Mutating a minibinder against an L,D-TPase catalytic domain-containing protein

The target was an L,D-TPase catalytic domain-containing protein.

Target sequence: MTKYVNDNKIKSPTSFLLTTDLKAKQTYVFEDNKGTWKELYRWPSTIGAPVTPTITGTFHISGRKPSFGTDRYQVKHATRIKDGYYYHSVLYDPSGVRIIDDRLGEALSHGCIRLAPEHAKWIYDNILDGTTVLIH

Starting binder: GEERRRERAEMERYLAEALKMRAEARRRYEESGDKSDDARDNFEWAMPMFNFQIEVLRERLAAQ

Predicted starting complex, target first:
């Protein structure tokens, strides 16, 4: 991934670049280091099931919410990729106390990208709106 | 084929779940009486997610 984003000169208007590799089921955080993208983190991710795949392309982060959900579950630290597609935590019970589905590295969601709680929170806390997201 | 039937059945399961979750998110906001900024924001974040999930699954099922 590091070679790819640097060879292709991927641009981001902020100091960070997010990528998600759908084949590897990994989300990468790159930080600008004097005009070169340096891999800061690499996180296992759950992505859309084959029948409801995660979107591919180049997007820009556009808002965040601490949590949202239904009567059956909530997700925490949601960060919008585009439209109704988000990075967010693994699934919690409706009150947000207990994790009820912690599967990562699998293709089983309805399209959103699930991350470990601390990784979803890191994006939520540190990634400014406008930051480039590349999903392939 | 059997593979096509399994794939269609899986699409139908995912669609049924998305429809159920959307109905619950809608009911949570519209029927709760809680119209705080947080309740409205929850609705506005959940609904687009489920709407897109349903749209994609319906389009794929129609193409089967």
């Amino acid at each position: 991934m590091t070679k790819y984003v640097n060879d292709n000169k991927i641009k981001s208007p902020t100091s960070f670049l997010l990528t998600t590799d759908l084949k590897a089921k990994q989300t990468y955080v790159f930080e600008d280091n004097k005009g070169t993208w340096k891999e800061l983190y690499r996180w296992p991710s759950t992505i859309g099931a084959p029948v409801t795949p995660t979107i591919t392309g180049t997007f820009h982060i556009s808002g965040r919410k601490p949590s949202f959900g239904t009567d059956r579950y909530q997700v925490k630290h949601a960060t919008r990729i585009k439209d109704g597609y988000y990075y967010h935590s693994v699934l919690y019970d409706p009150s947000g106390v207990r994790i009820i589905d912690d599967r990562l590295g699998e293709a089983l969601s309805h399209g959103c990208i699930r991350l470990a709680p601390e990784h979803a929170k890191w994006i939520y806390d540190n990634i400014l709106d406008g930051t480039t997201v590349l999903i392939h | 084929g059997e593979e096509r039937r399994r794939e269609r059945a899986e699409m139908e399961r995912y669609l049924a779940e998305a429809l159920k979750m959307r109905a619950e998110a809608r009911r949570r906001y519209e029927e709760s009486g809680d119209k705080s900024d947080d309740a409205r924001d929850n609705f506005e974040w959940a609904m687009p997610m489920f709407n897109f999930q349903i749209e994609v699954l319906r389009e794929r099922l129609a193409a089967q």

All structures and outcomes described here were predicted by a model, and none was measured experimentally.

1. A18Y/R60S. Binder Ala18, on helix 1, grazed target His110, while Arg60, on helix 2, hydrogen-bonded to the backbone of target Pro50 and Val51. My read of the prediction: probably a large loss in affinity. The model could not place the variant reliably. Crowding by tyrosine or the loss of arginine's hydrogen bonds could have been responsible.

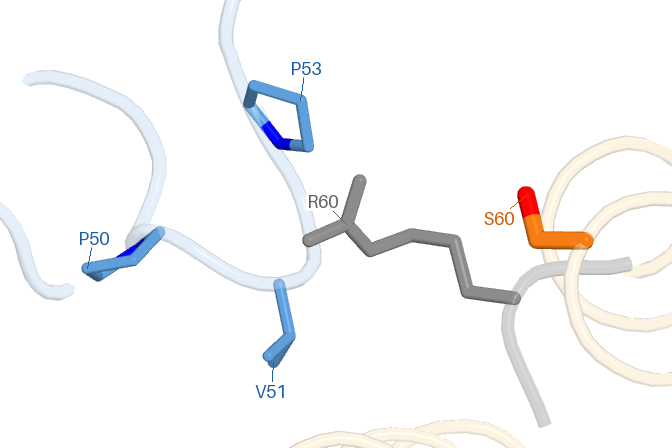
R60S beside target Pro50, Val51 and Pro53, with the old side chain gray, the new one orange and target residues blue. The close-ups each come from a single predicted structure, whose polar contacts are dashed; some don't hold up in repeat predictions, and the text doesn't count them.

2. E17K/A25L/R27H. On helix 1, Glu17 rested against target His110, Ala25 brushed target Thr70, and Arg27 formed a salt bridge with target Asp71. According to the prediction, the variant bound far worse than the incumbent, still the starting design. No dependable binding mode emerged, so contacts could not distinguish altered charge from added bulk.

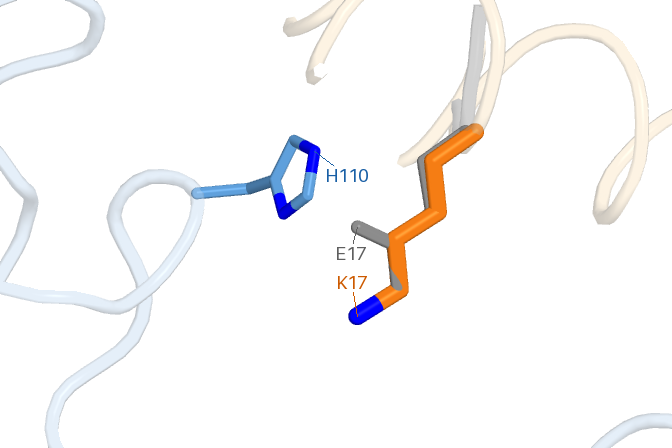
E17K near target His110, with the variant overlaid on the earlier pose.

3. K20Q/D38Y/R60L. Binder Lys20 lay against target Arg72, Asp38 paired with target Lys65, and Arg60 held the backbone of target Pro50 and Val51. The variant behaved in the model as a severely compromised binder. Its placement was uncertain. As in variant 1, Arg60 had been removed, suggesting a role that neither variant isolated.

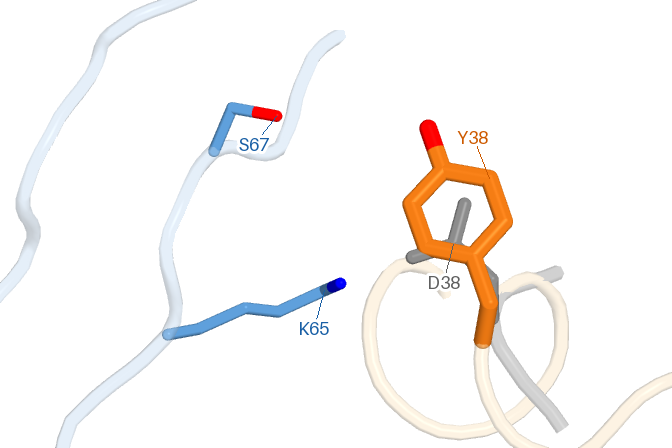
D38Y near target Lys65 and Ser67, with the variant overlaid on the earlier pose.

4. Y14F/K20R/W45F. Tyr14, on helix 1, nestled among target loops and hydrogen-bonded to the target's Leu108 backbone, and Lys20 adjoined target Arg72. Trp45, on helix 2, covered the target strands around Phe68 and Tyr86. I read this as a probable large loss in predicted affinity. Phe14 kept the packing but lost that hydrogen bond, Arg20 still faced a positive charge, and Phe45 no longer reached target Gly63, Arg64, Ala78 or Arg80. Trimming either aromatic side chain may have been costly.

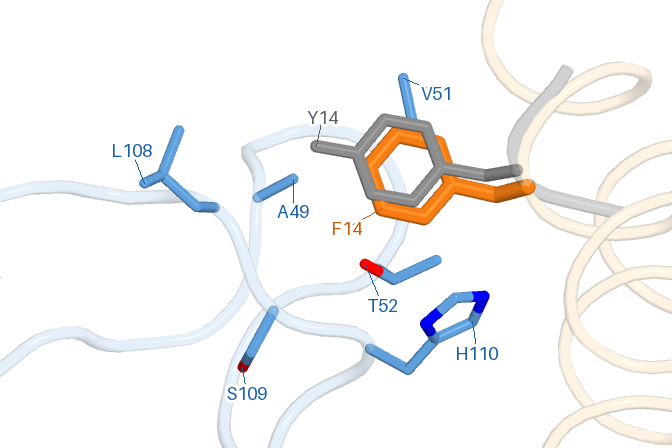
Y14F among target Ala49, Val51, Thr52, Leu108, Ser109 and His110.

5. M11I/D38E. Met11, on helix 1, touched target Val51, and Asp38, on helix 2, formed a salt bridge with target Lys65. The prediction had this variant binding better than the incumbent, and both mutations were kept. Ile11 still met the valine, while Glu38 had no persistent partner. Branched isoleucine may have fitted more snugly, but the contacts did not explain the gain.

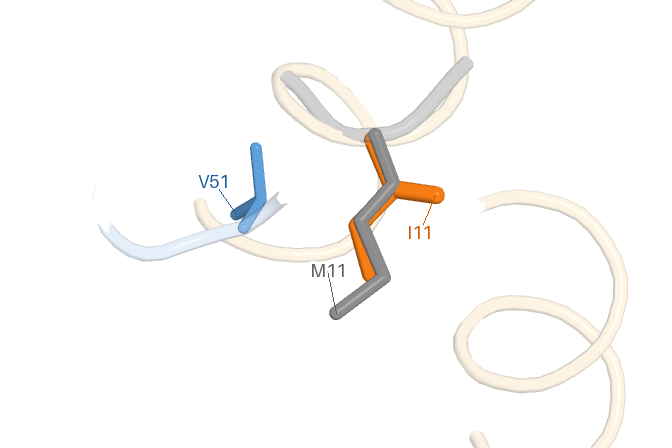
M11I beside target Val51.

6. D41S. In the incumbent, Asp41 on helix 2 only skimmed target Lys65. Variant D41S behaved as an improved binder in the model and became the incumbent. Ser41 hydrogen-bonded to that lysine, suggesting that a well-placed hydroxyl served better than a poorly engaged negative charge.

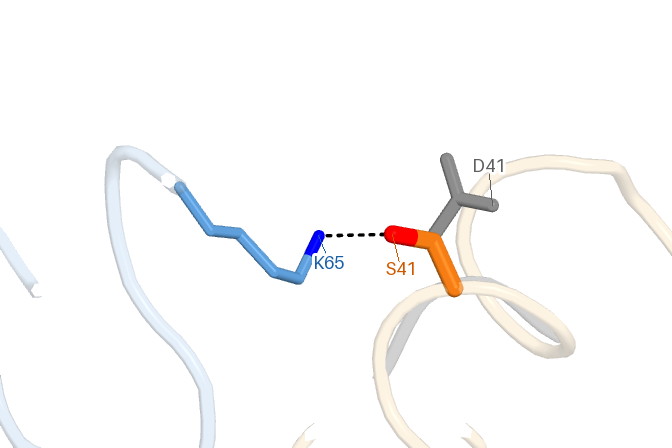
D41S beside target Lys65.

7. E24R/F50D/Q53F. Glu24, on helix 1, paired with target Arg72, while Phe50 and Gln53, on helix 2, leaned on target Thr70 and His110, respectively. My read: probably a steep drop in computed affinity. The model found no trustworthy arrangement. One possible cost was putting a carboxylate, which is hard to strip of water, where a nonpolar ring had packed.

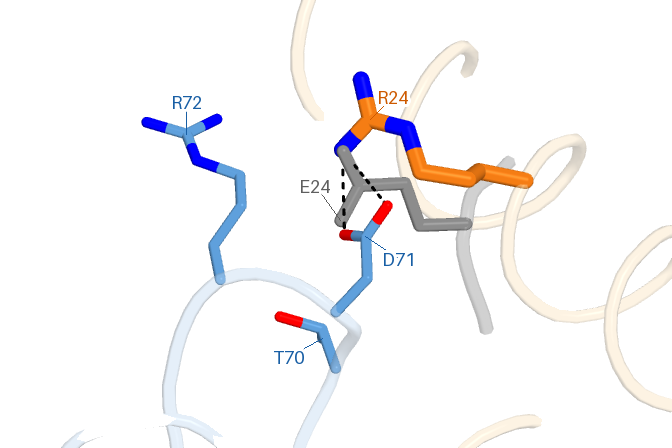
E24R near target Thr70, Asp71 and Arg72.

8. E38N. In the current incumbent, binder Glu38 did form a salt bridge with target Lys65. According to the prediction, the E38N variant bound worse. Asn38 retained a hydrogen bond to the lysine, but the shorter, neutral amide probably could not replace the charge attraction.

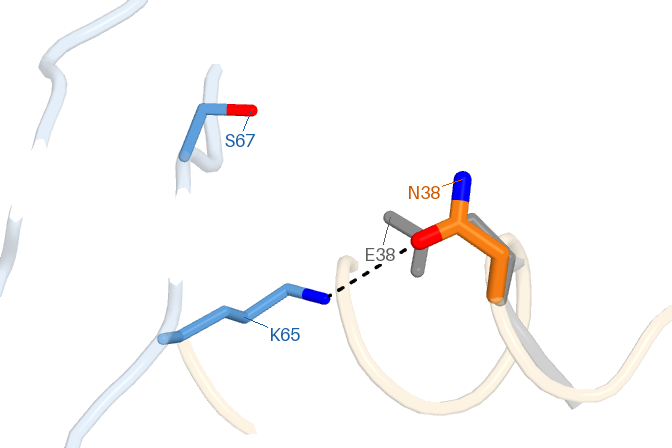
E38N near target Lys65 and Ser67.

9. K20L/R28G/A46H. Binder Lys20 touched target Arg72, Arg28 hydrogen-bonded to the backbone of target Gly69 and Thr70, and Ala46 sat against target Phe68. The modelled variant was a much weaker binder. Leu20 hardly reached the target and Gly28 disengaged, although His46 added hydrogen bonds to target Gly69 and Tyr73. Binder Met21 also lost some packing. Glycine may have loosened helix 1, or histidine may have wedged the surfaces apart.

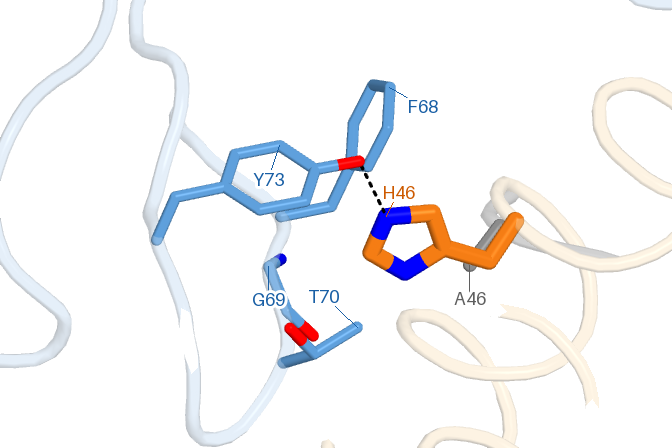
A46H among target Phe68, Gly69, Thr70 and Tyr73.

10. N42S/A46G. On helix 2, Asn42 and Ala46 both contacted target Phe68, and Asn42 hydrogen-bonded to the target's Gly69 backbone. I took the prediction to mean a likely large loss in affinity. Ser42 made only glancing contacts and Gly46 none that lasted. Shrinking both residues probably left the target's ring poorly covered, and glycine may also have destabilized the helix.

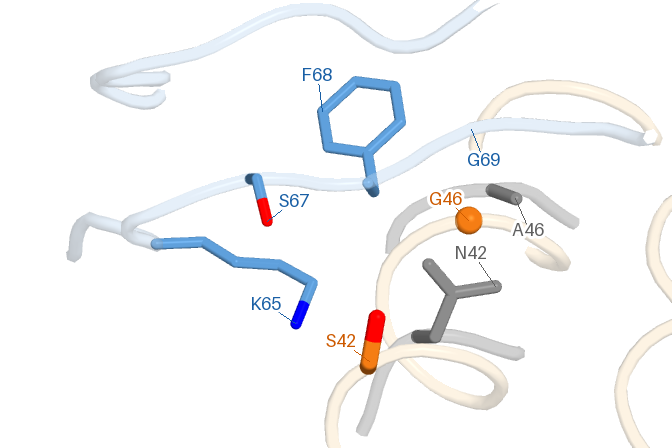
N42S/A46G near target Lys65, Ser67, Phe68 and Gly69.

11. K20E/E24R/F52Y. On helix 1, Lys20 faced the like-charged target Arg72, while Glu24 paired with that arginine but lay near target Asp71. Phe52, on helix 2, touched target Asp83 and Tyr85. The variant was predicted to bind better than the incumbent, and all three mutations were carried forward. Glu20 now formed a salt bridge with target Arg72. Arg24, though near that same arginine, paired with target Asp71 and lay along the target from Thr70 to Arg72. Tyr52 made little contact, and binder Arg27 lost its salt bridge. Better charge matching seemed the likeliest explanation, although no mutation was tested alone.

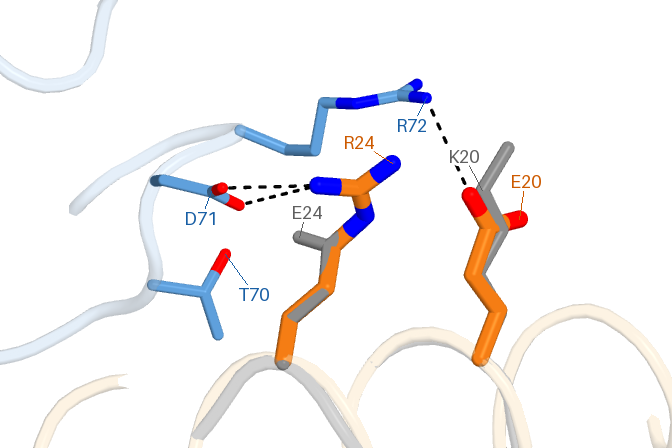
K20E/E24R facing target Thr70, Asp71 and Arg72.

12. R24E/S41D. Binder Arg24 paired with target Asp71, and Ser41 hydrogen-bonded to target Lys65. This variant behaved in the model as a compromised binder. Glu24 found a salt bridge with target Arg72 and a hydrogen bond to target Thr70, but Asp41 scarcely reached the lysine. Given variant 6, losing serine probably contributed, while the share of position 24 remained unclear.

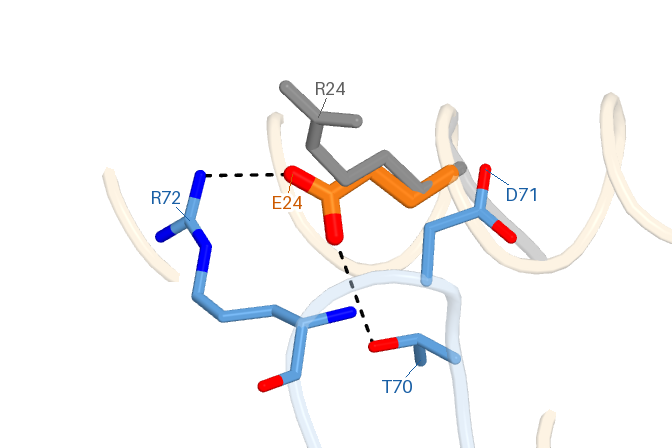
R24E near target Thr70, Asp71 and Arg72.

13. R24E/M49Q/L57F. Binder Arg24 bridged to target Asp71. On helix 2, Met49 lay among target Phe68, Gly84, Tyr86 and Cys112, and Leu57 touched target Val51 and Thr52. My read of the model: probably a large loss in affinity. Glu24 paired with target Arg72 and Phe57 kept leucine's partners, but Gln49 exchanged most of methionine's packing for a hydrogen bond to target Tyr73. Binder Tyr14 also lost target Ala49 and Leu108. Poorer nonpolar packing at both sites was a plausible cause.

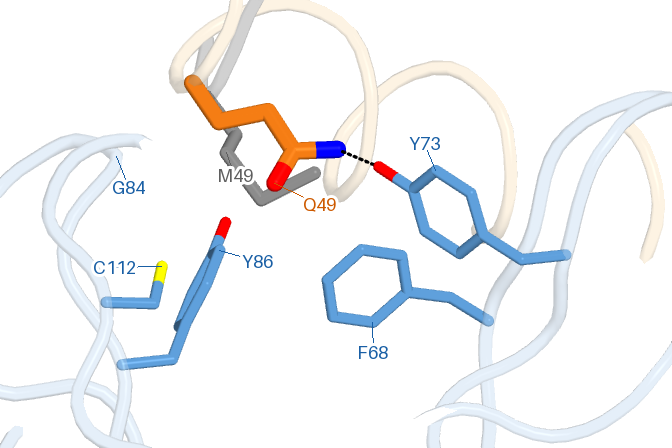
M49Q among target Phe68, Tyr73, Gly84, Tyr86 and Cys112.

14. E38Y/Q53H. On helix 2, Glu38 paired with target Lys65, and Gln53 rested on target His110. According to the prediction, the variant bound worse than the incumbent. Tyr38 hydrogen-bonded to target Ser67 instead, while His53 preserved glutamine's contact. The missing salt bridge was the likelier cause, in line with variant 8.

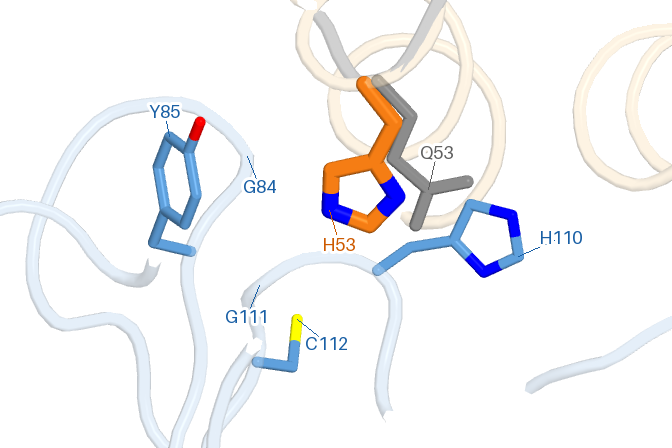
Q53H near target Gly84, Tyr85, His110, Gly111 and Cys112.

15. E20Y/E38R. Binder Glu20 and Glu38 formed salt bridges with target Arg72 and Lys65, respectively. The variant behaved as a much poorer binder in the prediction. Tyr20 found no stable partner, and Arg38 reached the backbone of target Pro94. The binder shifted, gaining some helix 2 contacts but losing Tyr14's hydrogen bonds. Removing both charge pairs may have let it slide.

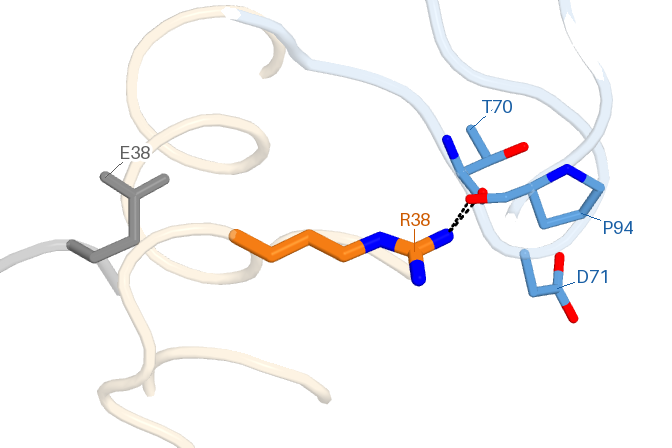
E38R with target Thr70, Asp71 and Pro94, the old binder overlaid on the new pose.

16. Y14D. Binder Tyr14 contacted target Ala49, Val51, Thr52, Leu108 and His110, with hydrogen bonds to the last two. My read on Y14D: probably a large fall in predicted affinity. The complex could not be modelled with confidence. A short, charged side chain presumably could neither fill the ring's space nor reach the target backbone.

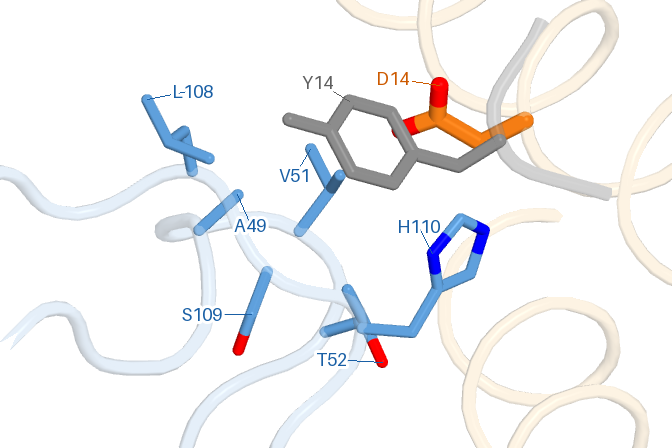
Y14D, overlaid on the earlier pose, among target Ala49, Val51, Thr52, Leu108, Ser109 and His110.

17. R28E. Arg28, on helix 1, hydrogen-bonded to the target's Gly69 backbone. The variant was predicted to bind about as well as the incumbent, which was retained. Glu28 lay against target Thr70 and Asp71 and hydrogen-bonded to the latter's backbone. These contacts may have offset the lost bond and the repulsion between the acids.

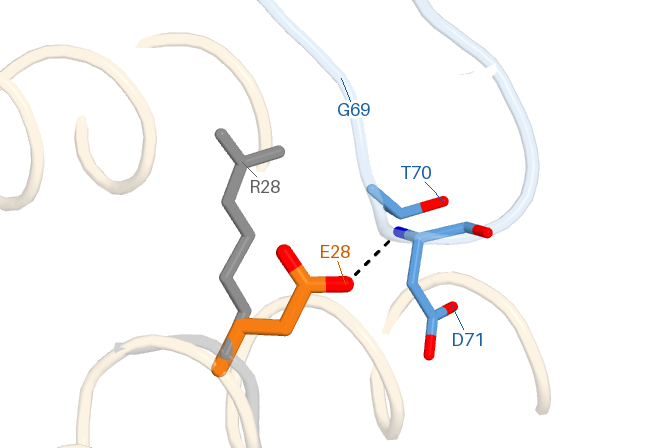
R28E near target Gly69, Thr70 and Asp71.

The best design was variant 11, which carried M11I/K20E/E24R/D38E/D41S/F52Y. It was predicted to bind far better than the starting design, with a confidently modelled interface.

Final binder: GEERRRERAEIERYLAEALEMRARARRRYEESGDKSDEARSNFEWAMPMFNYQIEVLRERLAAQ

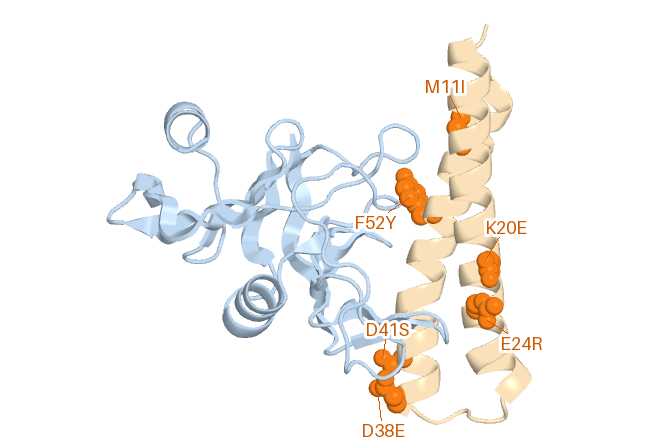
The final complex, with the target pale blue, the binder pale orange and side chains that differ from the start as orange spheres.

The predictions favored a binder with tyrosine at 14 between the target's Val51 and Leu108 loops, and Asn42, Trp45, Ala46 and Met49 around target Phe68. Binder Ile11, Leu57 and Arg60 engaged the target's Val51 loop. Of these positions, only 14 was tested alone. Around this core, the predictions favored glutamate at 38 and serine at 41 for target Lys65, and the combination of an acid at 20 and arginine at 24 for target Arg72 and Asp71. Binder position 28 tolerated either charge. The changes to avoid, mostly inferred from combined mutations, were shrinking the core side chains, putting polar groups at binder positions 49 and 50, introducing glycine into the helices, removing Arg60 and giving up the acid at 38.